Student: The target is a nuclease A inhibitor family protein from Cyanophyceae.

Its sequence: MINQVTENLKQTSHDLLMMSESEYPFEVVCWKDQAQEPLTNEKLLQLTSHPLETPIELVDLDYFFRNSAEEKEWHNEIQKQDVQKFQTMLKTLKHNLTDIQVYRLGTINIDVYIIGKTASGDLAGISTKVVET

The starting nanobody, numbered sequentially along its chain: QVQLQESGGGLVQAGGSLRLSCAASGSVSKIYYTGWYRQAPGKEREFVAAIDRRGRTNYADSVKGRFTISRDNAKNTVYLQMNSLKPEDTAVYYCAVVLYDDLDFMYWGQGTQVTVSS

In silico complex, binder last:
Amino acid sequence: MINQVTENLKQTSHDLLMMSESEYPFEVVCWKDQAQEPLTNEKLLQLTSHPLETPIELVDLDYFFRNSAEEKEWHNEIQKQDVQKFQTMLKTLKHNLTDIQVYRLGTINIDVYIIGKTASGDLAGISTKVVET
Amino acid sequence: QVQLQESGGGLVQAGGSLRLSCAASGSVSKIYYTGWYRQAPGKEREFVAAIDRRGRTNYADSVKGRFTISRDNAKNTVYLQMNSLKPEDTAVYYCAVVLYDDLDFMYWGQGTQVTVSS
């Protein structure tokens, strides 16, 4: 059964790439029935198959997307369209999820999870990767 | 920090061709956008062409169909092929880049003169 939340997230994220020293697409994440207990660092690492010693950084959602969701004076139509798509994705995340948090796992090669709670008790969101040397 | 070195300018007769090069060094892995701009005497600097990290291109209307921007990633060099040149194309041409980690700052080259005579 296709979840409406995951379909909405897929539709708004599928042709976007996250800006860093590399450009990775977004993938939709859904962890069924996991919103009943707090998402601890240990649980996050388990759900994402990372070692328990993996560094985790928490980042505000709007701050994480600050460079992607704002027009700049040098932008041409292509970049302006990308900005609009990122703005739509942010709105879709906020409309479908509560308590959204951005988790950055690791250093240099960083796995990013943007996770919130659905009304049905799931943890859901999107993931991507960034490279920062 | 990025350094840009432009080359390929000069004097050419109307209808001729030139190829400009913009060679980048330094933090080249951070380059998100490379653009060509030009400034004629007494006029404001204007956009000519650009290529982004994904290879998507954009052109000013005045140069579409005559100019082509391309990139050689192995040489960290962006080219502007200018065909069917007109006297109106006479200007100093500047290469500029934006890095992904500071989108409010544009790095500029020194410029190369292009002069198109009748």

Tutor: Every structure and binding effect here is computed rather than measured.

Student: Would the binder mutation D101N loosen its grip on the target?

Tutor: No, its predicted grip stays about the same. Neither side chain at this CDR3 position makes a steady target contact, so the starting design remains the running best.

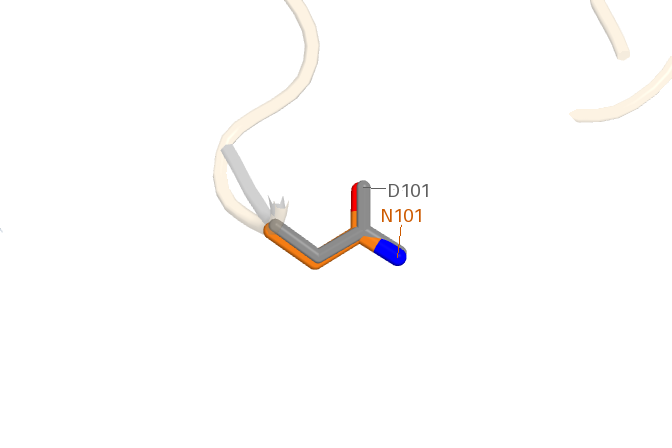
D101N, with the old side chain gray and the new one orange; target residues, blue in close-ups, are too distant to appear here. Only one of the repeated predictions is pictured each time, with dashes for its possible hydrogen bonds; a bond that most other predictions lack is treated as absent in the text.

Student: I'm deciding whether to order R56L. Does it bind better or worse than the running best?

Tutor: Far worse, by prediction. In CDR2, R56 rests against target I78 and forms a salt bridge with target D82. Leucine keeps the first contact but cannot pair charges, and binder Y100 and L103 also lose contact with target M19. Either loss could contribute.

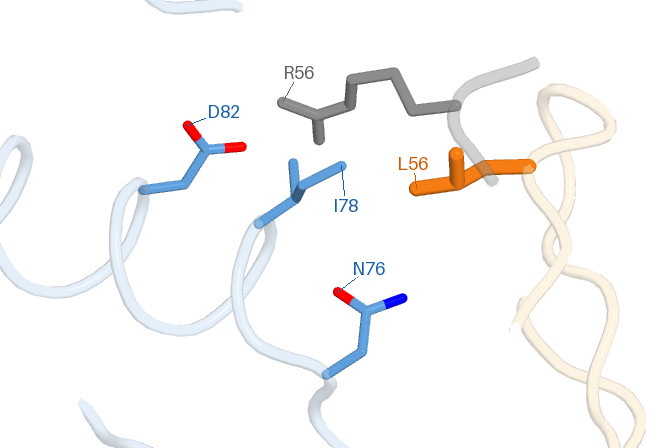
R56L with target N76, I78 and D82.

Student: I'm planning to introduce Y33S. What happens to binding?

Tutor: Predicted binding increases, making this the running best. Both side chains at this CDR1 position touch target W74. With serine, binder framework residue F47 reaches target E73 and W74, and binder K30 hydrogen-bonds to the backbone of target T133. The smaller residue may allow a closer fit, outweighing lost CDR2 contacts, including the bridge to target D82.

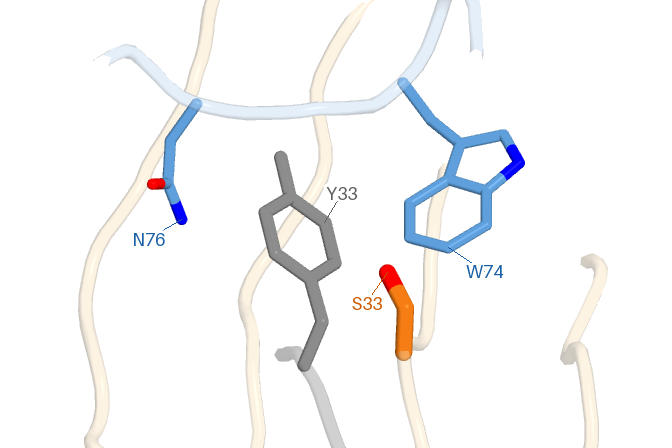
Y33S with target W74 and N76.

Student: I only have budget for improvements. Does D52A qualify?

Tutor: It doesn't; computed binding falls sharply. D52 in CDR2 hydrogen-bonds to target N76, which alanine's side chain cannot do. That bond may anchor the loop, but the variant's placement on the target is too uncertain to interpret.

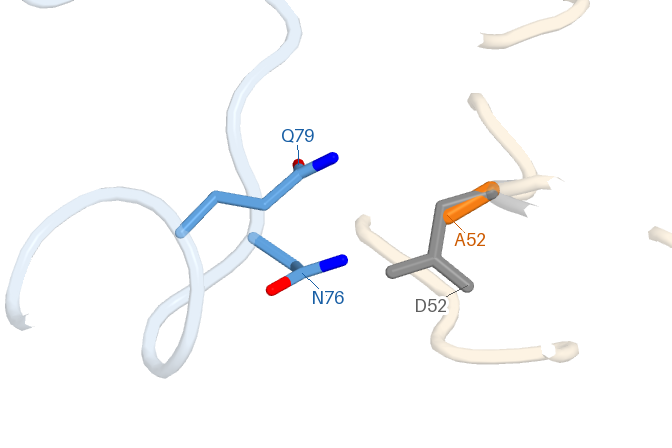
D52A laid onto the earlier design's pose, with target N76 and Q79.

Student: Would an S33L variant lose grip?

Tutor: Yes, its modelled grip loosens greatly. Leucine still touches target W74, but binder D52 switches its hydrogen bond from target N76 to Q79, and binder D101 loses its backbone bond to target N67. Binder R56 leaves target I78 and regains D82. Bulk at position 33 probably shifts the fit.

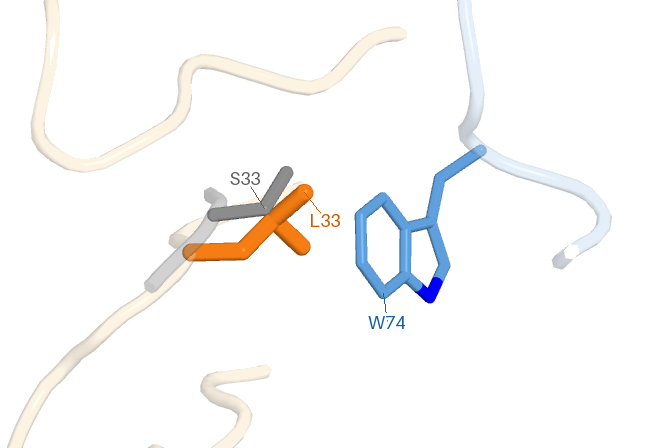
S33L with target W74.

Student: Is D102Q worth ordering over the running best?

Tutor: No, predicted binding drops. This CDR3 position only grazes target N67, before and after. Binder Y100 loses a hydrogen bond to target E21, while binder M106 gains contact with target W74. These changes offer no clear explanation.

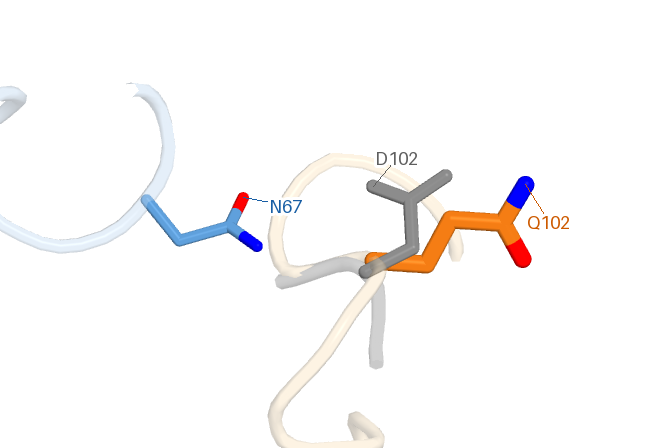
D102Q with target N67.

Student: What happens if I introduce D102N instead?

Tutor: Binding is expected to stay put, so D102 remains. Asparagine also just brushes target N67, and the same bond to target E21 disappears, so that loss alone is unlikely to explain glutamine's result.

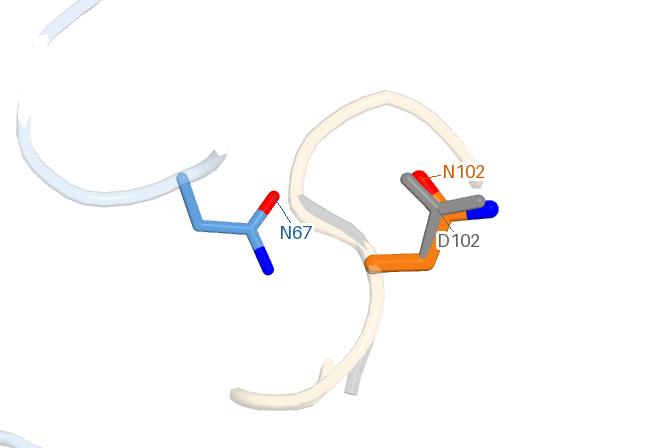
D102N with target N67.

Student: Does Y32V+D101N earn a place in my budget?

Tutor: It does; predicted binding goes up, and both mutations join the running best. In CDR1, valine keeps tyrosine's contact with target M19 but gives up W74. Binder position 101 bonds to target R66 and N67 through its backbone with either side chain. Elsewhere, binder R53 gains a salt bridge with target E23, and binder Y100 loses its bond to target E21. D101N alone is neutral in the first round, but its contacts differ there, so neither mutation can take sole credit.

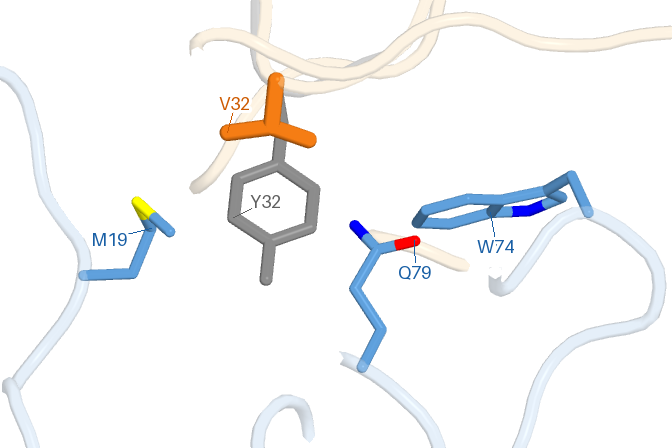
Y32V with target M19, W74 and Q79.

Student: If L103Y were made, would the binder lose grip?

Tutor: No, its computed grip tightens, and this becomes the running best. Both CDR3 residues lie against target N67, K72 and W74, with a backbone bond to N67. The unchanged partners don't explain the gain, though an aromatic ring may cover the tryptophan and lysine more fully.

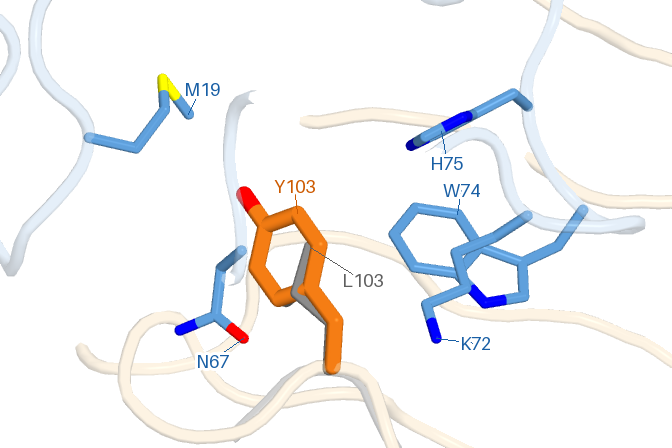
L103Y with target M19, N67, K72, W74 and H75.

Student: I'm considering ordering S33G. Better or worse?

Tutor: Worse; modelled binding drops. Glycine has no side chain and loses serine's contact with target W74. Binder N101 and Y103 lose their backbone bonds to target N67, although binder N58 gains a bond to the backbone of target W74. Alongside tyrosine and leucine, this suggests the position needs a side chain, but a small one.

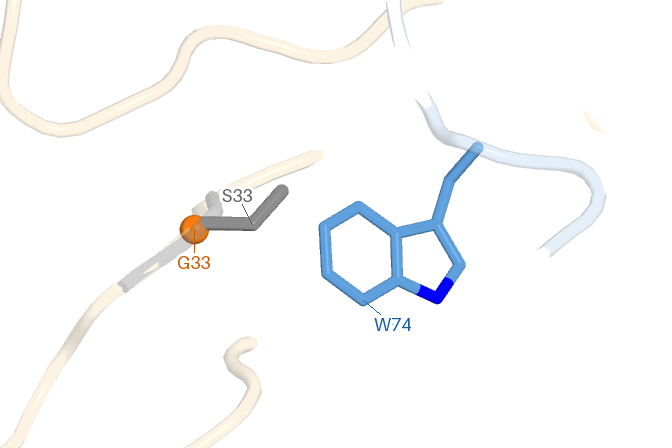
S33G with target W74.

Student: Suppose I introduce R53K+R54Q. What does binding do?

Tutor: It is predicted to decrease. Both CDR2 arginines form salt bridges with target E23, and R53 also touches target M19 and bonds to the backbone of target S20. Lysine merely skims that stretch, while glutamine offers E23 an uncharged hydrogen-bond partner. Lost charge pairing is a plausible cause, but the mutations' effects can't be separated.

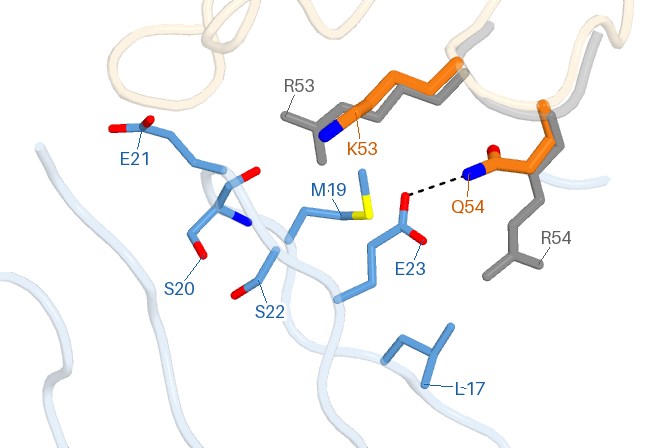
R53K+R54Q with target L17, M19, S20, E21, S22 and E23.

Student: If I pay only for gains, does Y100F qualify?

Tutor: It doesn't; predicted binding is flat, and Y100 stays. In CDR3, phenylalanine keeps the contacts with target S20, E21 and E132 and the backbone bond to target N67, while adding target M19. The hydroxyl appears dispensable.

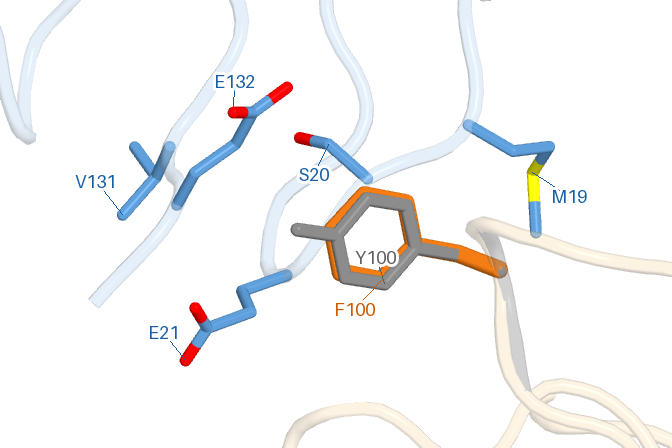
Y100F with target M19, S20, E21, V131 and E132.

Student: Would T57S weaken the grip?

Tutor: No, the expected grip is about the same, and the running best stands. Either residue at this CDR2 position scarcely reaches target N76, so threonine's extra methyl probably matters little.

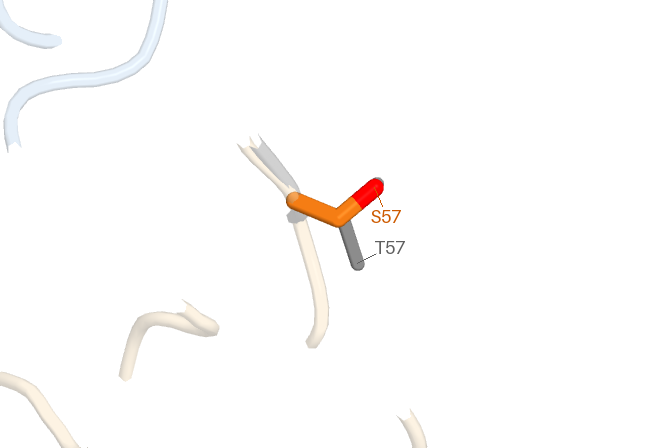
T57S, with no target residue near enough to draw.

Student: Would ordering R53K+Y100D get me a better or worse binder?

Tutor: Worse, according to the prediction. Lysine keeps the bond to target S20's backbone but loses target M19 and E23. Aspartate retains target S20 and N67 and bonds to target E21's backbone, but gives up the ring's packing against target E21 and E132. It also puts a negative charge beside E21, although binder K30 gains a salt bridge there. Either mutation could be responsible, since neither appears alone.

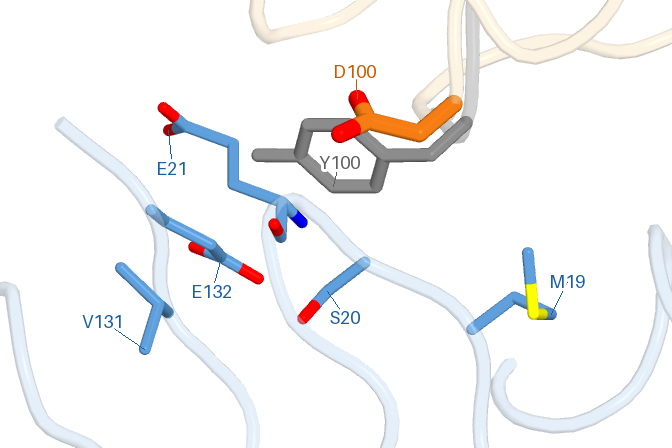
Y100D with target M19, S20, E21, V131 and E132.

Student: What happens if I introduce R56L into the present running best?

Tutor: Computed binding stays put, so R56 is kept. Arginine now only rests against target I78, which leucine does too. In the second round, the same mutation removes a salt bridge to target D82; having none to lose here may explain the difference.

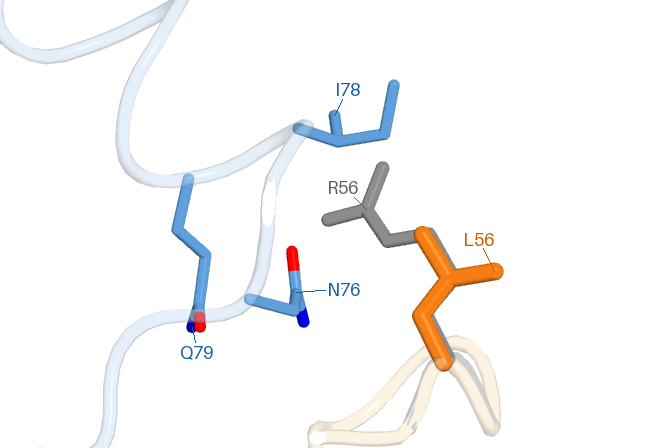
R56L with target N76, I78 and Q79.

Student: Which design is best overall?

Tutor: The one carrying Y32V+Y33S+D101N+L103Y. It is predicted to bind far better than the start, with a confidently modelled interface.

Its sequence: QVQLQESGGGLVQAGGSLRLSCAASGSVSKIVSTGWYRQAPGKEREFVAAIDRRGRTNYADSVKGRFTISRDNAKNTVYLQMNSLKPEDTAVYYCAVVLYNDYDFMYWGQGTQVTVSS

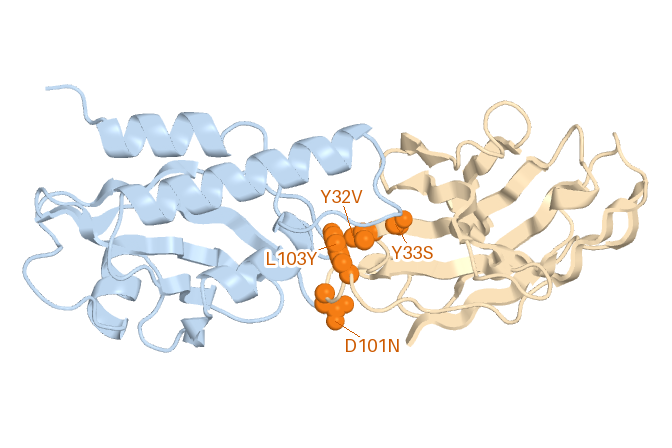
The final complex, with the target pale blue, the binder pale orange and side chains that differ from the start as orange spheres.

Student: What does this target want from a binder?

Tutor: The predictions favor surrounding target W74 with binder S33, F47, V98, Y103 and M106. Small serine suits position 33, and aromatic tyrosine beats leucine at 103. Binder V32 covers target M19, while the backbones of binder residues 100, 101 and 103 bond to target N67.

They also favor a hydrogen-bonding side chain at binder 52 for target N76. Arginines at binder 53 and 54 appear to suit target E23, as does an aromatic ring at binder 100 beside target E21, though the evidence against replacing them comes from paired mutations.

On the binder, they argue against bulk or glycine at 33, alanine at 52, glutamine at 102 and probably negative charge at 100. Position 57 tolerates serine, while position 56 tolerates leucine only in the design where its arginine has no salt bridge to lose.